A nanobody against the ribosomal silencing factor RsfS

The surface covered by this nanobody lay across several strands of RsfS, the ribosomal silencing factor from Porphyromonas, and extended onto neighboring helices and loops. It mixed aromatic and aliphatic side chains with histidines and aspartates. All structures and binding effects described here were computed, and none was measured.

Target sequence: MKTTTANSKALVDSIVEGIKEKKGKNIVIIDMANVDDSICNYMVIAEGNTPVQVEAIQDSVLDTARIQTGEKPLHSHIGNGEWVAMDYVDVMVHIFVPALREFYNIEQLWADAKQIRLENE

Starting nanobody: DVQLVESGGGLVQAGGSLRLSCAASGFISSVDILYWGRQAPGKGREWVSGIRVGTDNTAYASSVKGRFTISRDNAKNTLYLQMNNLKPEDTALYYCARLALLPRFSPGDELEHWGQGTQVTVSS

Predicted structure:
């Protein structure tokens, strides 16, 4: 049951490293692997204080994941810099400025899934 | 693309009830969020309530919890907001929206779609 999850977990670790490299904060990992109709295993949510930082975090994640796991996203999104998303198929990454993160309230809608909040450093 | 059409707004007295509907068309995936937002005159938009498409998990802003109920029908393309015990502070343009959490299903890099909204006016 966890063999695909083990590969996704390595990708999540690289994504988290990329986020931290550019001082991304309040990282939450939502473990969706036990949801029967889920089409991904993990969702990673974090924040950057400004649109410039959010975009830098995205670039760092792309580089780190590519270097460490060989993965690149199937699709990515850069809106007006307040929200970026990277779709790695089994892992979804969303980086917001704090106001948009609070507005969308995504974590509350996955309250039935295991959520791991990482300590800021 | 995704289209969202709201209905059910109107003028109601404080303490009254309204039920808003949102007809959604286009592709909506099982990890998308459908939500109601509102915008009062001269204010920014406020998130009101959301529902997760695949599991129908719901969430509410503290200002409406216990008074409003979000739901979907079995077709999964119509969103409702039952609003009870309405207050003048609830006066706003109410809109439904779709947040696409899977960018590969949102052609043109549009992760969020909004309807035009339906006006709710609560008089004292």
């Amino acid at each position: 049951m966890k063999t695909t999850t083990a590969n996704s977990k390595a990708l999540v670790d690289s994504i988290v490293e990329g986020i931290k490299e550019k001082k991304g904060k309040n990282i939450v990992i939502i473990d969706m692997a036990n949801v029967d109709d889920s089409i991904c295993n993990y969702m990673v949510i974090a924040e950057g204080n400004t649109p410039v930082q959010v975009e830098a975090i995205q670039d760092s994640v792309l580089d780190t994941a590519r270097i460490q796991t060989g993965e690149k996203p199937l699709h990515s999104h850069i809106g007006n810099g307040e929200w970026v998303a990277m779709d790695y198929v089994d892992v979804m990454v969303h980086i917001f400025v704090p106001a948009l993160r609070e507005f969308y309230n995504i974590e509350q809608l996955w309250a039935d899934a295991k959520q791991i909040r990482l300590e800021n450093e | 693309d995704v289209q969202l059409v709201e209905s059910g707004g109107g003028l109601v007295q404080a303490g009254g009830s309204l039920r808003l509907s949102c007809a959604a068309s286009g592709f909506i995936s099982s990890v998308d969020i459908l939500y109601w937002g509102r915008q009062a005159p001269g204010k920014g938009r406020e998130w009101v309530s959301g529902i997760r498409v695949g599991t129908d998990n719901t969430a509410y802003a503290s200002s409406v919890k216990g008074r409003f109920t979000i739901s979907r029908d079995n077709a999964k393309n119509t969103l409702y907001l039952q609003m009870n015990n309405l207050k003048p502070e609830d006066t706003a343009l109410y809109y439904c929206a779709r947040l696409a959490l899977l960018p590969r299903f949102s052609p043109g890099d549009e992760l969020e779609h909004w309807g035009q909204g339906t006006q709710v006016t609560v008089s004292s």

Residues are numbered sequentially along each chain, without an antibody numbering scheme. At the start, the binder's third complementarity-determining loop, CDR3, covered the target's strands, while CDR1, CDR2 and the framework mainly met the largely helical stretch from target F103 to D112. Each variant was made from, and compared with, the working design, meaning the best one so far.

The first variant combined N57W in CDR2 with P103H in CDR3, and the predicted effect on binding was an improvement. The asparagine had hydrogen-bonded to target D112 and the L109 backbone; the tryptophan instead lay against target Q108, L109, A111 and D112. The histidine gave up proline's contacts with target H75 and D87 and only grazed I39 and M92. Broader packing by the indole ring may have supplied the gain, although binder S30 and V31 also reached target D37. Both changes entered the working design.

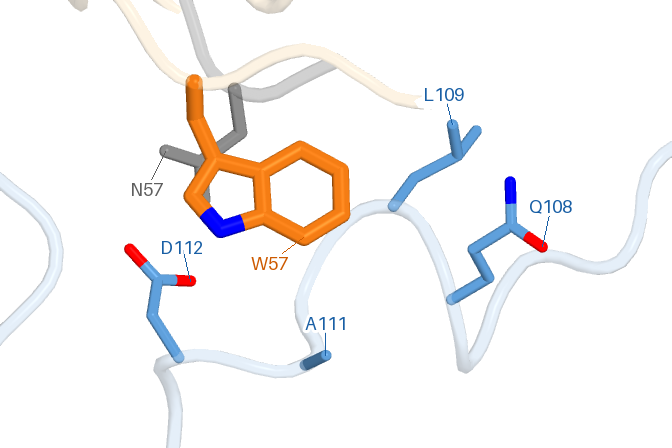
N57W beside target Q108, L109, A111 and D112, with the old side chain gray, the new one orange and target residues blue. The close-ups each come from a single predicted structure, whose polar contacts are dashed; the description keeps to bonds found in a majority of the models.

The next variant paired H103P with D109G in CDR3, and its computed effect was unfavorable. Proline replaced histidine's glancing contacts with packing against target A85 and D87, while glycine, like the aspartate before it, only brushed target H77. Elsewhere, the binder lost its S30 and V31 contacts with target D37 but gained others, so the contacts offered no clear explanation.

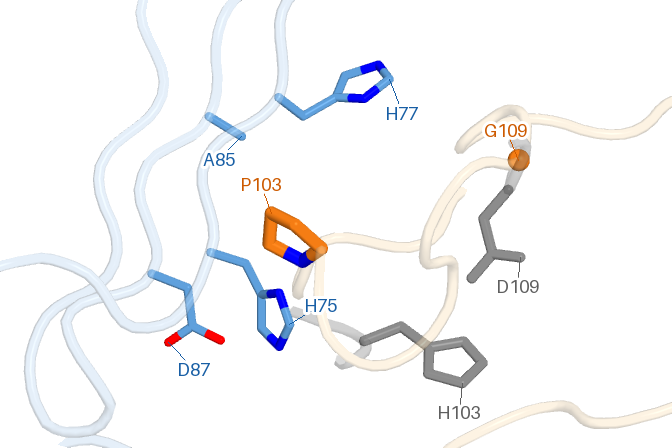
H103P and D109G near target H75, H77, A85 and D87, with the old binder laid onto the new pose.

With Y35F in CDR1 and F105L in CDR3, predicted affinity fell. Binder residue 35 lost its hydroxyl but still rested on target F103 and Y104. The leucine kept phenylalanine's contacts with target H75 and D87, added backbone hydrogen bonds to them, and reached A85. These local contacts did not explain the decline, which may have reflected losses farther away, at target D37 and Q108.

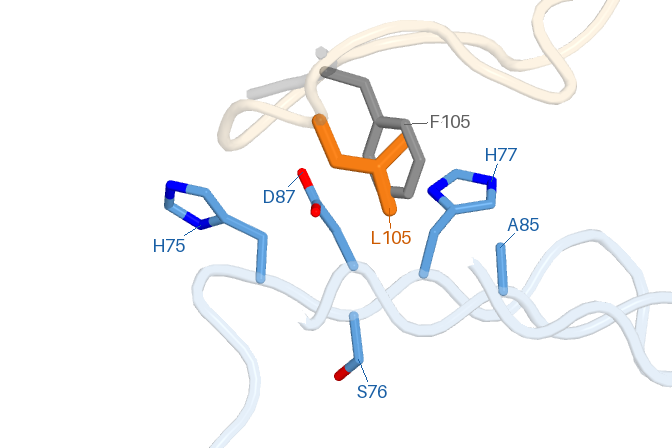
F105L beside target H75, S76, H77, A85 and D87.

When CDR3 took on L102Y and F105Y, engagement was expected to be impaired. At binder position 102, tyrosine kept leucine's contacts with target M43, M92 and W110 and exchanged M32 for I39 and C40. At 105, tyrosine lost the packing on target H75 and D87 and found no stable partner. Either that loss or a bulkier, more polar group among the methionines could have been responsible.

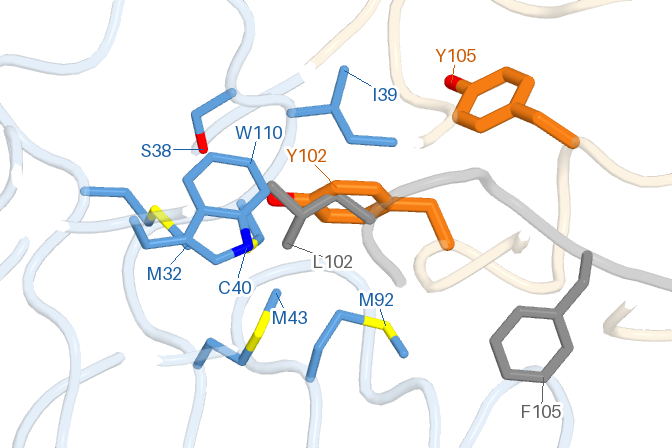
L102Y and F105Y with target M32, I39, C40, M43, M92 and W110.

The modelled effect of S30K, R52M and L101H, one in each CDR, was a large reduction in binding. The serine had hydrogen-bonded to target D37, and the arginine had formed a salt bridge with target D112. The leucine had sat among target W83, H94, I106 and W110. The variant could not be placed reliably, so its contacts were unknown, but a polar histidine plausibly suited that largely hydrophobic site poorly.

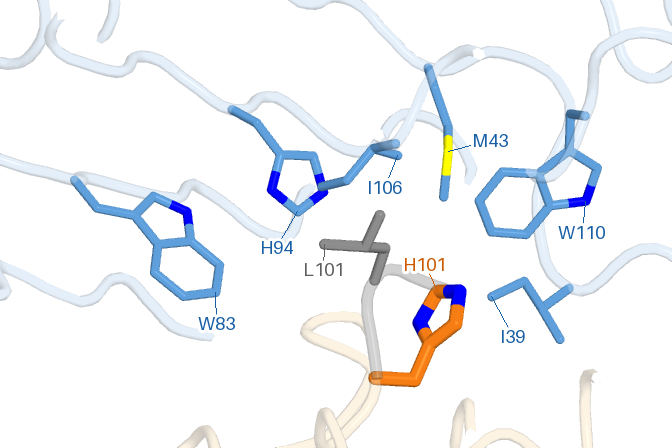
L101H among target M43, W83, H94, I106 and W110.

Another variant spanning the CDRs carried V31N, A59H and L101T, and was computed to be strongly unfavorable. Previously, the valine had touched target D37 and the alanine target Q108, while the leucine occupied the site beside target W83 and I106. No dependable model of the complex emerged. A short, polar threonine may have filled that site badly, although its effect could not be separated from the others.

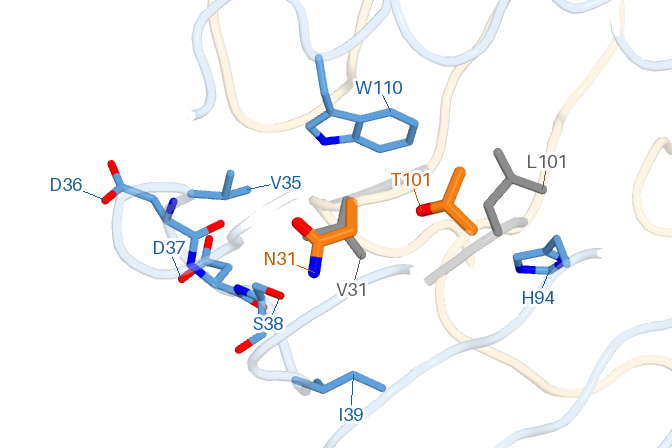
L101T and V31N near target D37, I39, H94 and W110, with the variant laid onto the earlier design's pose.

For the CDR3 variant L99E with L102W, predicted affinity fell sharply. Binder L99 had lain against target W83 and Y104, and binder L102 against target M32, M43, M92 and W110. The new arrangement was too uncertain to interpret. Burying a carboxylate is generally costly, and tryptophan needs much more room than leucine, so either change could have disrupted the interface.

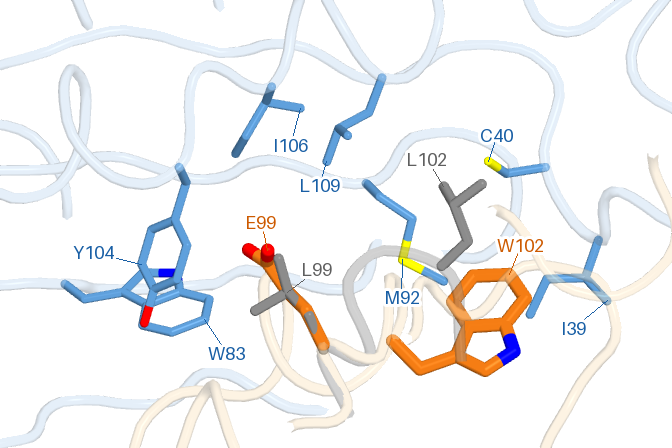
L102W and L99E near target I39, W83, M92 and Y104, with the variant laid onto the earlier design's pose.

Given I33Y, R52W and L99V, one in each CDR, the binder was expected to engage far less well. Residue 33 moved from target L109 and W110 to F103 and Y104. Residue 52 left target W110 and D112 to lie against Y104, I106 and L109, and the shortened residue 99 kept target W83 but lost Y104. The whole binder shifted, suggesting that the larger rings did not fit the earlier arrangement, and their new hydrogen bonds to the target backbone apparently did not compensate.

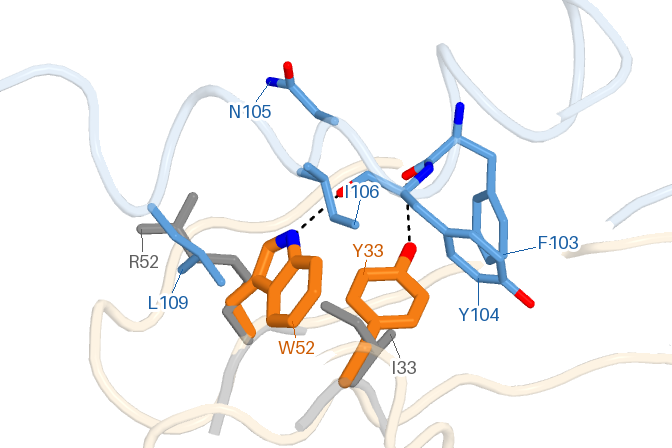
R52W and I33Y near target F103, Y104, I106 and L109, with the old binder laid onto the new pose.

The predicted effect of W57N in CDR2 with R104V in CDR3 was a large reduction in binding. The arginine had formed a salt bridge with target D87 and a hydrogen bond to the V89 backbone, neither of which a valine side chain can supply. No reliable placement was obtained. Tryptophan's packing around target L109 was also removed, but asparagine had been accommodated there at the start, making loss of the arginine the likelier cause.

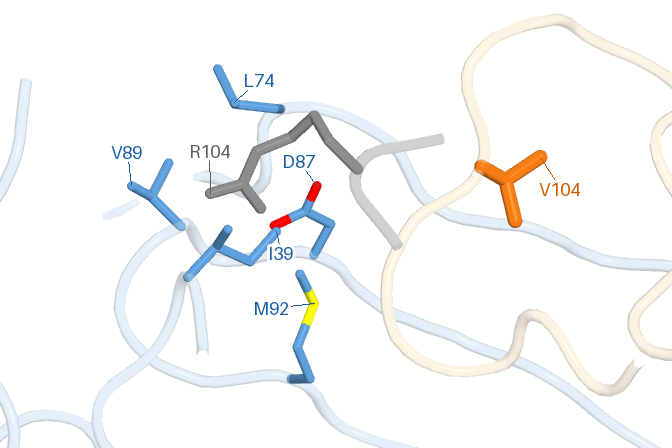
R104V near target I39, L74, D87 and V89, with the variant laid onto the earlier design's pose.

The CDR2 pair R52I and W57L was computed to be unfavorable. Isoleucine packed against target L109 and W110, without arginine's backbone hydrogen bond to L109 or its salt bridge to D112. Leucine touched only target D112. It offered neither tryptophan's broad packing nor asparagine's hydrogen bonds, which may explain the decline. The working design remained the first variant.

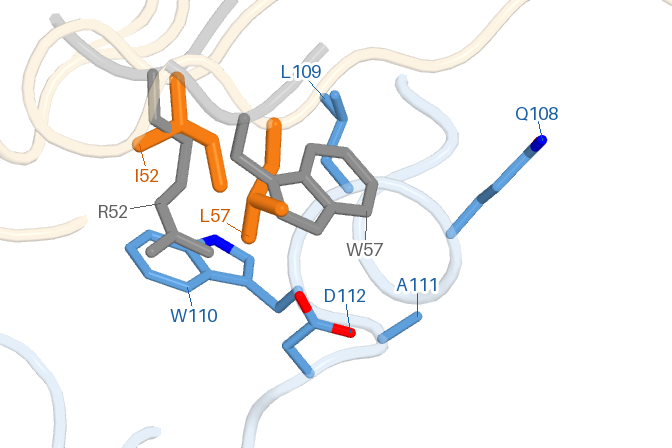
W57L and R52I beside target Q108, L109, W110, A111 and D112.

With W57N in CDR2 and L102I and D109G in CDR3, predicted affinity rose. Asparagine traded tryptophan's packing for hydrogen bonds to target D112 and the L109 backbone. Isoleucine kept target M92 and reached I39, leaving M32, M43 and W110. The glycine backbone hydrogen-bonded to target H77, which the aspartate had scarcely reached. Glycine's flexibility and isoleucine's branching may together have helped the loop settle, but W57N and D109G had each appeared in poorer variants, so context probably mattered. All three changes were carried forward.

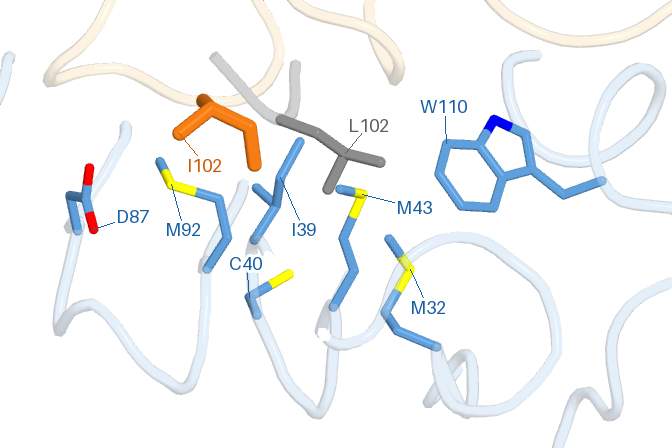
L102I among target M32, I39, M43, M92 and W110.

When this new working design took on V31M in CDR1 and L111M in CDR3, its modelled engagement was impaired. Binder M31 kept valine's contacts with target I39 and W110 and added M32. Binder M111 retained target H77 and W83 but lost A85. That loss, or the cost of ordering flexible methionines, may have outweighed the added packing.

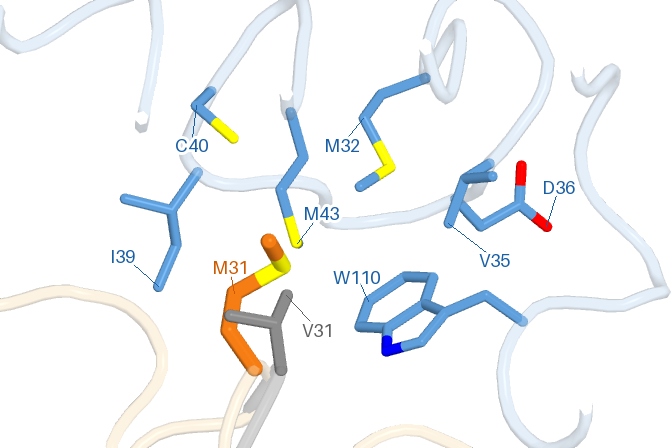
V31M near target M32, V35, I39, M43 and W110.

The computed effect of Y35P in CDR1 with L101V in CDR3 was a reduction in binding. Proline kept tyrosine's contact with target F103 but lost Y104. Valine preserved the backbone hydrogen bond to target H94 and the packing on I106, while exchanging W83 for M43 and W110. The smaller side chains may have covered target Y104 and W83 less well, and proline may also have strained the backbone.

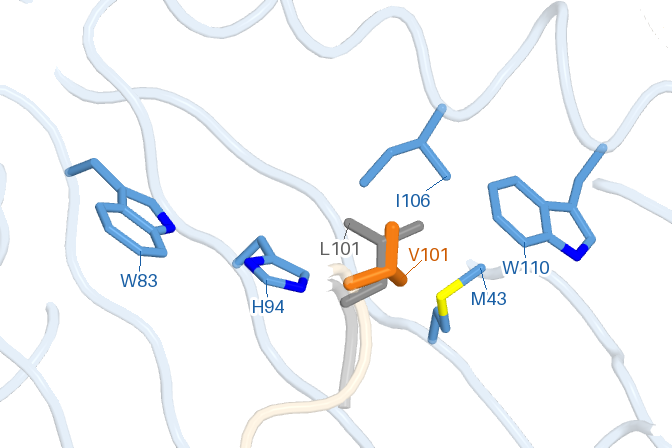
L101V among target M43, W83, H94, I106 and W110.

The CDR3 combination H103F, F105N and L111D was predicted to be strongly unfavorable. The binder shifted, and its residue 103 moved from target H75, S76 and H77 to A85 and M92. Its residue 105 lost a faint contact with target I39. The aspartate hydrogen-bonded to target H77 but lost leucine's contact with A85 and placed a charge against W83, a plausible penalty that was not tested alone.

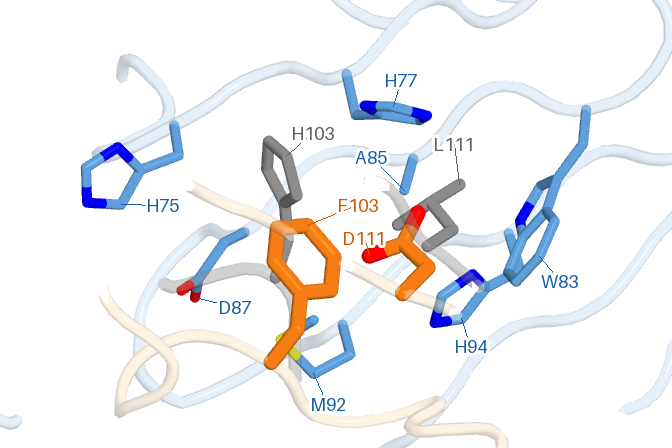
H103F and L111D near target H75, H77, W83, A85 and M92.

For R52V in CDR2 with H103P in CDR3, predicted affinity rose. Valine gave up the salt bridge to target D112 and the hydrogen bond to the L109 backbone, but packed against L109 and W110, and binder T55 also reached that tryptophan. Proline exchanged histidine's contacts along target H75 to H77 for D87 and H94. Compact hydrophobic packing and a stiffer loop may both have helped, although H103P had earlier been part of a poorer variant. Both changes were kept.

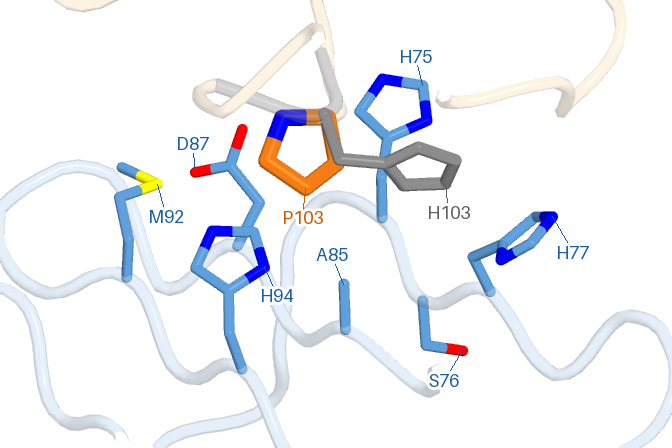
H103P beside target H75, H77, D87 and H94.

This variant was the best overall, with predicted binding far better than that of the start. It differed from the start by R52V, L102I and D109G, since positions 57 and 103 had returned to their original residues.

Final nanobody: DVQLVESGGGLVQAGGSLRLSCAASGFISSVDILYWGRQAPGKGREWVSGIVVGTDNTAYASSVKGRFTISRDNAKNTLYLQMNNLKPEDTALYYCARLALIPRFSPGGELEHWGQGTQVTVSS

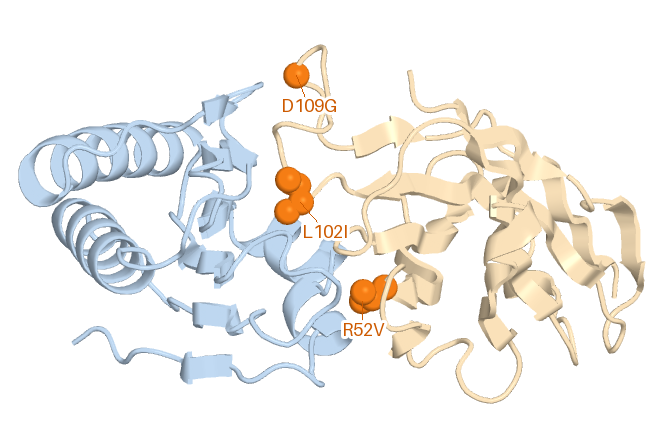
The final complex, with the target pale blue, the binder pale orange and the side chains that differ from the start as orange spheres.

Taken together, the predictions favored a binder with aliphatic CDR3 side chains: L99, L101 and L111 around the target's W83, and I102 against the target's I39 and M92. Polar contacts accompanied this core, with binder R104 paired to target D87 and the backbones of binder L101 and G109 bonded to target H94 and H77, respectively. Along the helical stretch, they favored an aromatic residue at binder position 35 against target F103 and Y104, supported by the unvaried binder residues R45, W47 and E112. Compact hydrophobic residues suited binder positions 31, 33 and 52, and asparagine at 57 supplied a hydrogen bond to the target backbone, while a salt bridge to target D112 appeared dispensable.

Because changes always came in groups, these preferences remained inferences. The predictions argued against polar or charged residues at binder positions 99, 101 and 111, large rings at 33, 52 and 102, and removal of the arginine at 104.